# Editing a minibinder against a MobA-like NTP transferase domain

The target is a MobA-like NTP transferase domain-containing protein from Thermoprotei.

Target sequence: MVDAVVMAGGRGSRLGGVKKQLLEVCGRRLIDVALTAAKEINSSKIRICIKKEDAPLVGIIEDPKIEVILCPGLGYVEDLNYILSSSNFPVIVLPADMPFLTSNVLKKFLDLAQKETADVVTLMVCKNGNCRESGISFFRRAGGSWVNVYFEEHPELRDIDTVDDMKWAESLCDSMEGIGKQR

Starting binder: MKVKIEITLRDGTVKTETLNLVPDNSELNKGVVHIAAQRLAGDDDDPPSKVRLFTPDGEVKEFEAR

Predicted complex (target, then binder):
Amino acid sequence: MVDAVVMAGGRGSRLGGVKKQLLEVCGRRLIDVALTAAKEINSSKIRICIKKEDAPLVGIIEDPKIEVILCPGLGYVEDLNYILSSSNFPVIVLPADMPFLTSNVLKKFLDLAQKETADVVTLMVCKNGNCRESGISFFRRAGGSWVNVYFEEHPELRDIDTVDDMKWAESLCDSMEGIGKQR
Amino acid sequence: MKVKIEITLRDGTVKTETLNLVPDNSELNKGVVHIAAQRLAGDDDDPPSKVRLFTPDGEVKEFEAR
Repeated sequence: MVDAVVMAGGRGSRLGGVKKQLLEVCGRRLIDVALTAAKEINSSKIRICIKKEDAPLVGIIEDPKIEVILCPGLGYVEDLNYILSSSNFPVIVLPADMPFLTSNVLKKFLDLAQKETADVVTLMVCKNGNCRESGISFFRRAGGSWVNVYFEEHPELRDIDTVDDMKWAESLCDSMEGIGKQR
Repeated sequence: MKVKIEITLRDGTVKTETLNLVPDNSELNKGVVHIAAQRLAGDDDDPPSKVRLFTPDGEVKEFEAR
């Protein structure tokens, strides 16, 4: 079993400063997509890292597995360090900006990560030979060894950052309905 | 704990960032600063050609990029 941390402190600066994690795409808040994926990988505990001023906007969460942690809001890495300092390991770290993230891609990543011996495994997303850190990472334990694993860009791993990203995502709602819209 | 991250891109450009990691957990900090280095590189380089970490106790670590 692996615990999960959802990093929900991002700003949509290219979206006019909106609270990106609370933005709805295809009828779901981006944070709820990440929470659903974390539940579907059978996480023992799920913690949301969010700034104090944003926490009331998440609303009432009745799932006993899910806890809201008030993070300092000092920046992604500082907030990650803060929440991981009180985490049990192993833990998977998830972003709250991927409208089509599913447990399927997370299970593939975890399968690769668990074959590694490094303390930290990061999911790199590659397009046309260029790769970037995705916001998905696995911390086996506190420690400084690390390895990257590489995935090709895929709708499940694409984040929302711009208005064009929003238009792209909304154009796919019907074809992705079986992944995103669950009752 | 203040940590300085220095990355060198393929074109020789150097980027730096200072982080204030609180609470200070020396083993965890090592892993977290790796994430910081990857994010500082962004998609400008894939990956950066060199990564250095500077800690307040004078320790400097250098990693070869992939």

All structures and binding outcomes here are computed estimates, and none has been measured.

1. What happens on editing the binder's asparagine 20 to glutamate, where a strand grazes the target's Glu78? Prediction: this candidate binds worse than the baseline, our starting design. Glu20 reaches the target's Leu74 and makes a backbone hydrogen bond to Glu78, but the binder's Pro23 loses its contacts. Placing like charges close together may be costly.

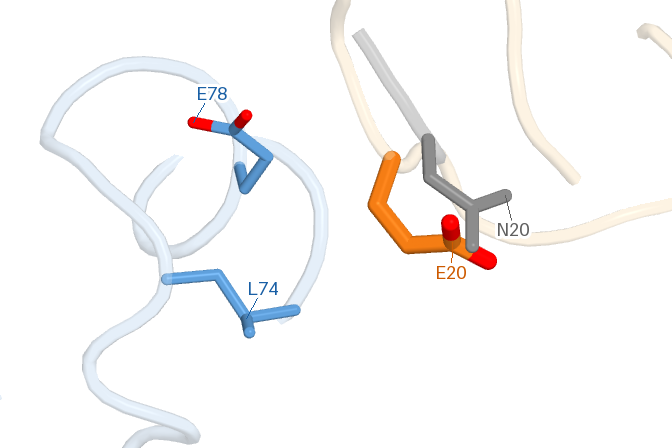
Asparagine 20 to glutamate near the target's Leu74 and Glu78, with the old side chain gray, the new one orange and target residues blue. Only one of the repeated predictions is pictured each time, with dashes for its possible hydrogen bonds; only those that persist from model to model count as bonds in the text.

2. How about proline 23 to histidine, lysine 30 to tyrosine and alanine 36 to tryptophan? Loop residue Pro23 meets the target's Asn81, Tyr82 and Ser85, while helix residues Lys30 and Ala36 touch its Gly144 and Val77, respectively. Prediction: binding is worse. His23 hydrogen-bonds to Ser85 but leaves the other partners, Tyr30 makes only glancing contact, and Trp36 stays on Val77. The extra bulk may unsettle the helix.

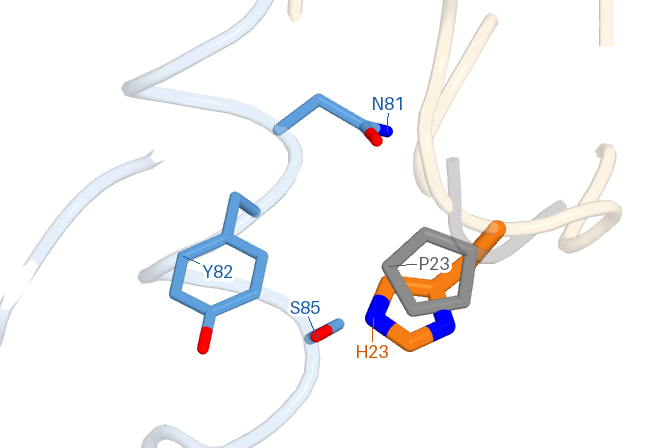
Proline 23 to histidine beside the target's Asn81, Tyr82 and Ser85.

3. What of glutamate 27 to alanine with glycine 31 to serine? Both helix residues bond backbone to backbone with the target's Gly143, and Glu27 also touches its Ala142. Prediction: binding is about the same, so the baseline stays. Ala27 keeps both contacts, suggesting that the acidic group contributes little. Ser31 trades its bond for contact with the target's Phe139.

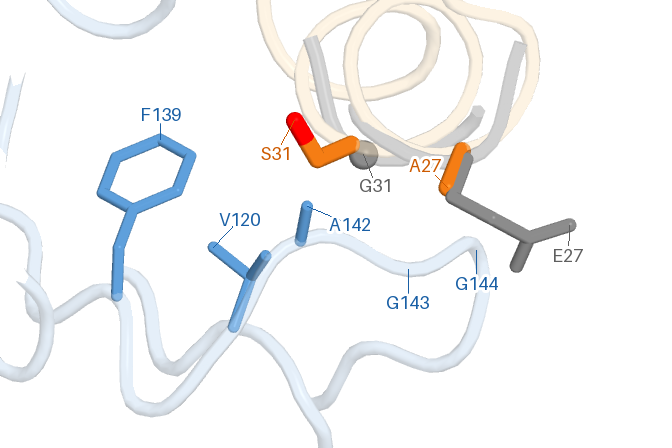
Glycine 31 to serine and glutamate 27 to alanine near the target's Phe139, Ala142 and Gly143.

4. Suppose we edit leucine 19 to isoleucine, asparagine 20 to aspartate and lysine 30 to arginine? Leu19 rests against the target's Val77 and Glu78, Asn20 skims Glu78, and Lys30 meets Gly144. Prediction: the candidate binds worse. All the new side chains merely brush those partners. Isoleucine's earlier branching may spoil the fit, and another acid beside Glu78 may be unwelcome.

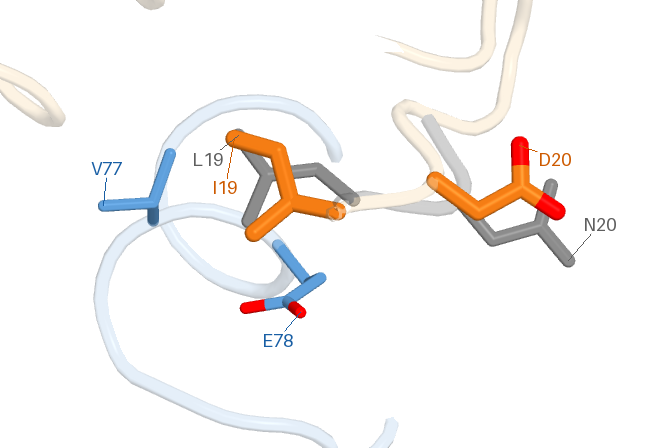
Leucine 19 to isoleucine and asparagine 20 to aspartate by the target's Val77 and Glu78.

5. What follows from proline 23 to serine, alanine 65 to arginine and arginine 66 to glutamine? Pro23 sits by the target's Asn81, Tyr82 and Ser85. In the binder's tail, Ala65 has no lasting partner and Arg66 grazes the target's Tyr150. Prediction: binding is better, and this becomes the baseline. Ser23 keeps the backbone bond to Asn81. Arg65 lies against the target's Trp146, while Gln66 touches Ser145 and bonds backbone to backbone with Trp146. Anchoring the tail to this strand plausibly helps, though no edit is tested alone.

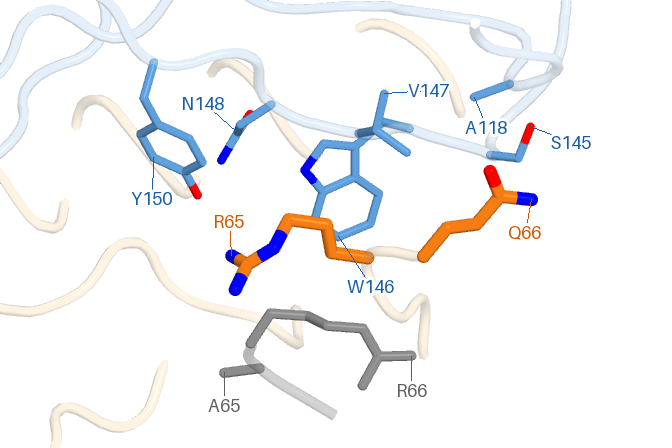
Arginine 66 to glutamine and alanine 65 to arginine near the target's Ser145, Trp146 and Tyr150, with the old binder laid onto the new pose.

6. What if glycine 31 to serine is paired with aspartate 43 to glutamate? Gly31 bonds to the target's Gly143, and loop residue Asp43 touches its Arg132. Prediction: the pair binds better and is carried forward. Ser31 meets the target's Phe139 and hydrogen-bonds to the Gly143 backbone, while Glu43 stays on Arg132. Serine may fill a small gap, or the longer acid may suit arginine. Since Ser31 brought no gain in candidate 3, the credit is uncertain.

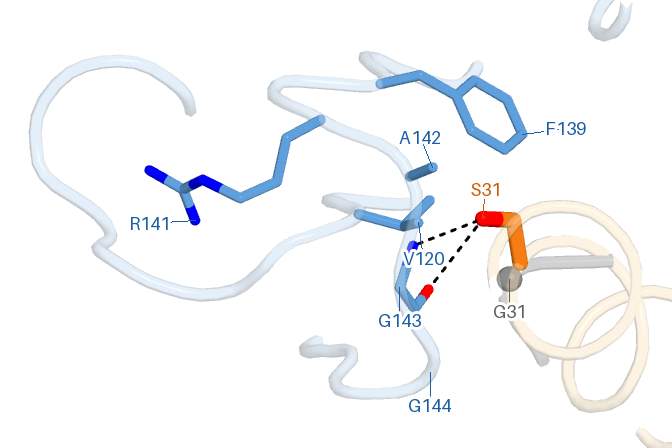
Glycine 31 to serine beside the target's Phe139 and Gly143.

7. How do asparagine 29 to leucine, glutamine 38 to methionine and arginine 65 to isoleucine fare? Asn29 hydrogen-bonds to the target's Asn81. Gln38 touches its Met124 and bonds to Trp146 and Asn148, and Arg65 lies on Trp146. Prediction: worse binding than the baseline. Leu29 scarcely reaches Asn81, Met38 contacts Met124 and Glu133, and Ile65 remains on Trp146. Losing the helix's amide hydrogen bonds is a likely cost.

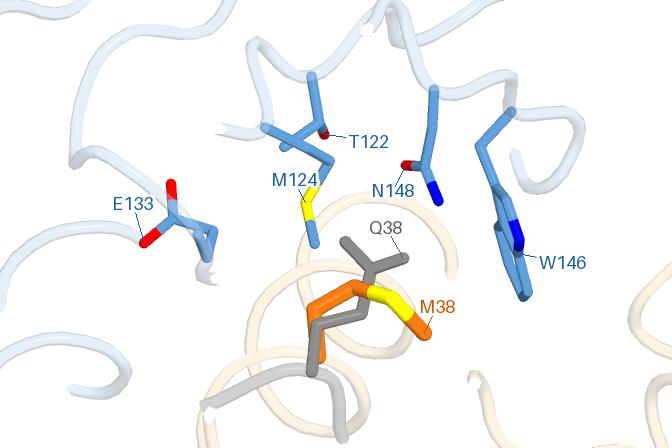
Glutamine 38 to methionine among the target's Met124, Glu133, Trp146 and Asn148.

8. What comes of leucine 21 to valine with valine 22 to isoleucine? Leu21, on the strand, leans on the target's Asn81. Val22, in the following loop, bonds to Asn81 through its backbone and touches Tyr82. Prediction: binding is far worse. Val21 has no stable contact, and Ile22 loses the bond while spreading across the target's Pro72, Leu74, Glu78 and Tyr82. A weakened hold on Asn81 may outweigh that added surface.

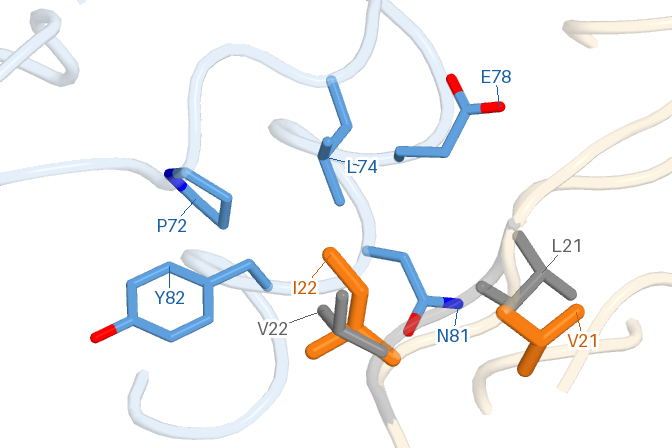
Valine 22 to isoleucine and leucine 21 to valine near the target's Pro72, Leu74, Asn81 and Tyr82.

9. What does leucine 28 to alanine do? This helix residue contacts the target's Leu84, Ser85, Phe89 and Ala142, and its backbone bonds to Asn81. Prediction: binding hardly changes, and the baseline keeps leucine. Ala28 only skims Asn81 and Ala142. The contacts do not explain why so much can be lost at so little cost.

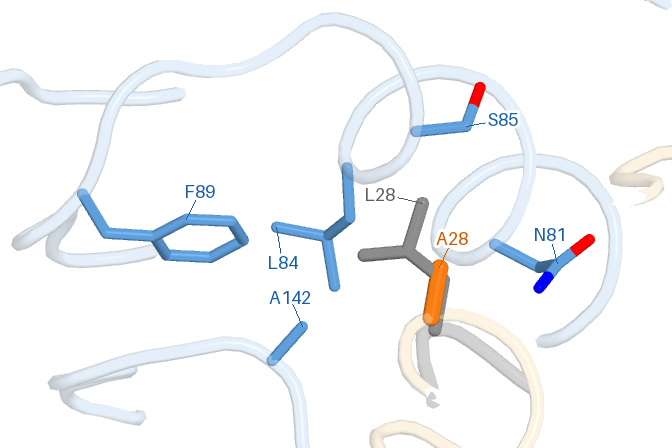
Leucine 28 to alanine near the target's Leu84, Ser85, Phe89 and Ala142.

10. What about leucine 21 to valine, glutamate 64 to glutamine and arginine 65 to lysine? Leu21 touches the target's Asn81, Glu64 brushes its Trp146, and Arg65 rests on that ring. Prediction: this candidate binds far worse. Each new residue keeps its partner, though the binder's Leu28 loses its bond to Asn81. Val21, shared with candidate 8, is the suspect, perhaps because it supports the neighboring loop poorly.

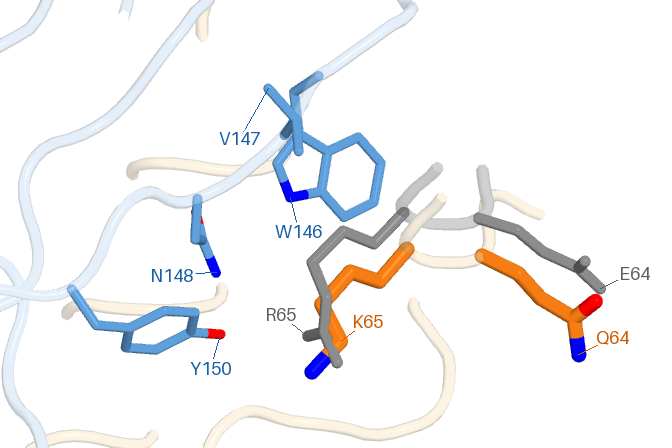
Arginine 65 to lysine and glutamate 64 to glutamine near the target's Trp146.

11. And phenylalanine 63 to leucine, on a binder strand that lightly touches the target's Gly144 and Trp146? Prediction: binding is better, giving a new baseline. Leu63 settles against Gly144, and the binder's Ser31 now bonds to the target's Gly143 backbone to backbone. This lone edit earns the credit, probably because a smaller hydrophobic side chain fits closer to the glycine-rich loop.

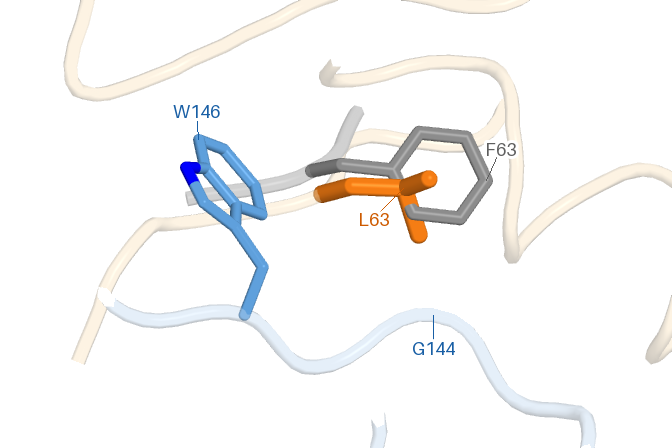
Phenylalanine 63 to leucine by the target's Gly144 and Trp146.

12. What results from glutamate 27 to alanine, lysine 30 to leucine and valine 51 to isoleucine? Glu27 engages the target's Ala142 and Gly143, Lys30 its Gly144, and strand residue Val51 its Trp146. Prediction: no clear change, so the baseline stands. Ala27 and Ile51 preserve their contacts, while Leu30 only grazes the target's loop. Position 27 again seems to work mainly through its backbone.

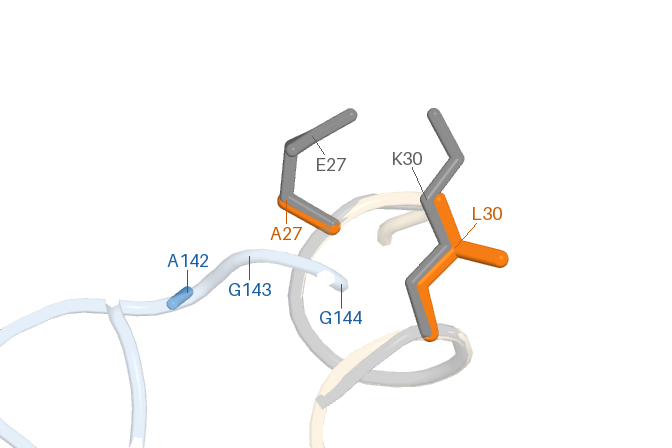
Glutamate 27 to alanine and lysine 30 to leucine along the target's Ala142, Gly143 and Gly144.

13. Where do lysine 30 to glutamine, histidine 34 to leucine and arginine 65 to valine lead? Lys30 meets the target's Gly144 and Arg65 its Trp146. His34, on the helix, touches the target's Val120 and Trp146 and hydrogen-bonds to Thr122. Prediction: the binder does worse. Gln30 and Val65 keep their partners, but Leu34 shifts toward Gly144 and Ser145 while still touching Trp146. Leucine's side chain cannot bond to Thr122, which may contribute.

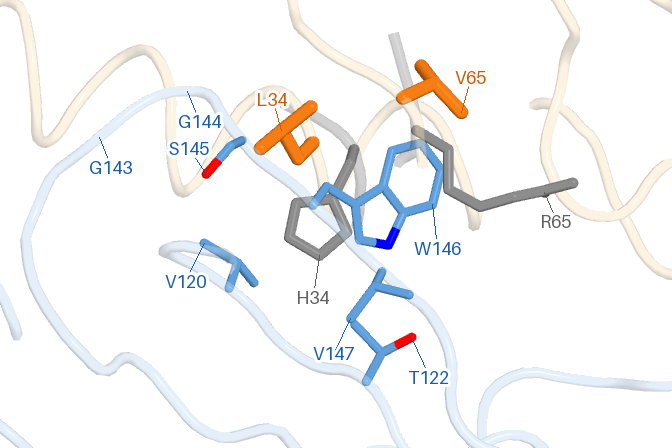
Histidine 34 to leucine and arginine 65 to valine near the target's Val120, Thr122 and Trp146.

14. What happens with valine 22 to isoleucine, histidine 34 to lysine and valine 51 to isoleucine? Val22 engages the target's Asn81 and Tyr82, His34 its Val120, Thr122 and Trp146, and Val51 its Trp146. Prediction: binding roughly matches the baseline, which is retained. All those contacts survive. Ile22 adds the target's Pro72 and Leu74, and Lys34 adds a hydrogen bond to Asn148. Losses elsewhere, including the binder's Asn20 bond to the target's Glu78, may offset these gains.

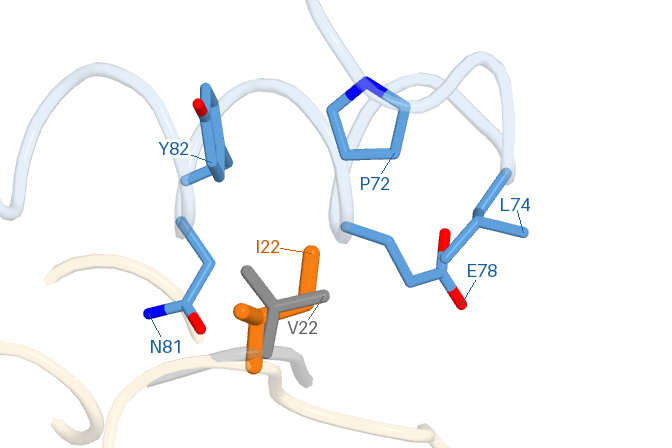
Valine 22 to isoleucine among the target's Pro72, Leu74, Asn81 and Tyr82.

15. What of leucine 21 to lysine with valine 32 to arginine? Leu21 touches the target's Asn81, and helix residue Val32 nestles against its Val77, Leu80 and Asn81. Prediction: binding is far worse. No reliable bound arrangement emerges, so new contacts cannot be assigned. Long, charged side chains probably suit this close, partly hydrophobic site badly, though either edit could be responsible.

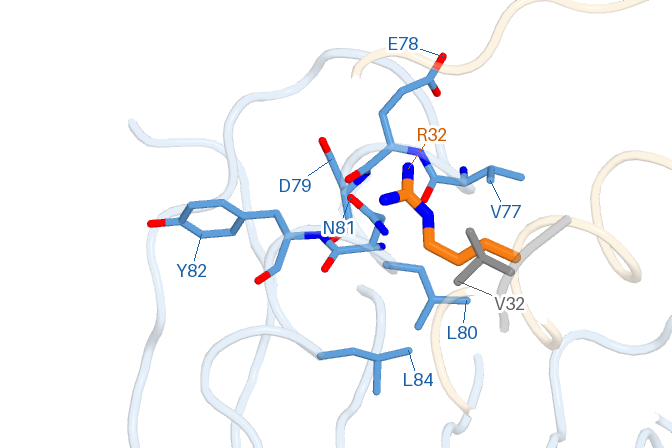
Valine 32 to arginine near the target's Val77, Leu80 and Asn81, with the variant laid onto the earlier design's pose.

16. How does histidine 34 to lysine fare alone, replacing the ring that meets the target's Val120, Thr122 and Trp146? Prediction: it binds far worse. Lys34 keeps the Thr122 bond and Trp146 contact but leaves Val120, and the binder's Leu63 loses the target's Gly144. A flexible chain may fill this site less well than a ring. The companion edits in candidate 14 apparently compensated, though how is unclear.

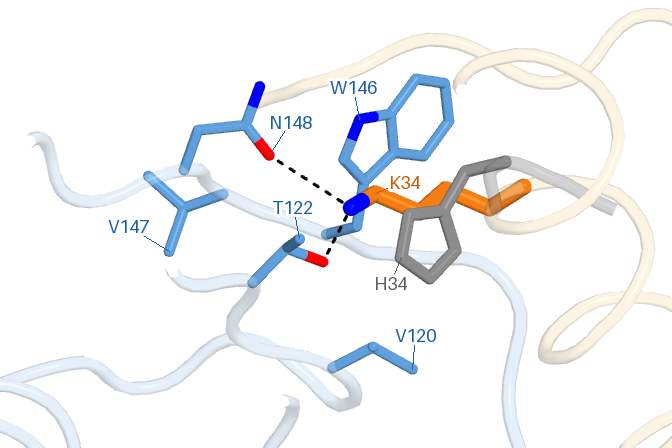
Histidine 34 to lysine among the target's Val120, Thr122 and Trp146.

The best design is candidate 11, carrying Ser23, Ser31, Glu43, Leu63, Arg65 and Gln66. It is predicted to bind far better than the start, with a confidently modelled interface.

Final binder: MKVKIEITLRDGTVKTETLNLVSDNSELNKSVVHIAAQRLAGEDDDPPSKVRLFTPDGEVKELERQ

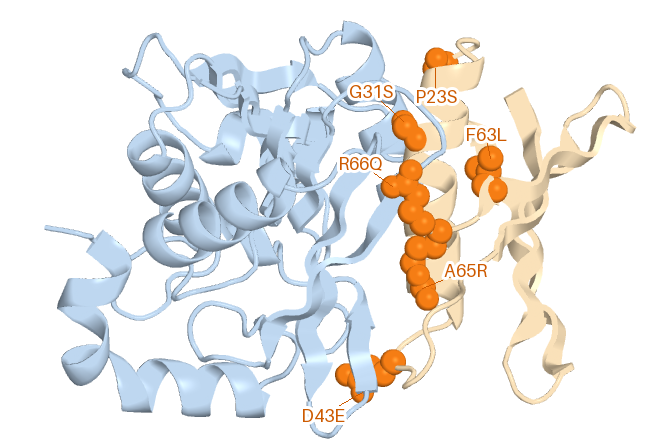
The final complex, with the target pale blue, the binder pale orange and side chains that differ from the start as orange spheres.

What does this target want? Along its helix around Val77 and Asn81, the predictions favor a binder with hydrophobic Leu19, Leu21 and Val32, plus hydrogen bonds to Asn81 from Asn29 and the backbone at 22 and 23. At the target's Gly143 and Gly144, they favor backbone bonds from binder positions 27 and 31, a small residue at 31, and leucine over phenylalanine at 63.

Around the target's Thr122, Trp146 and Asn148, the favored binder offers polar His34 and Gln38, with Arg65 and the Gln66 backbone holding Trp146. Its Arg39 and Glu43 complement the target's Glu133 and Arg132.

Positions 27 and 28 appear to tolerate alanine. The predictions argue against an acid at 20 and lysine alone at 34. With less certainty, since these edits came in groups, they also disfavor replacing Leu21, putting a charge at 32, or trading the amides at 29 and 38 for hydrophobic side chains.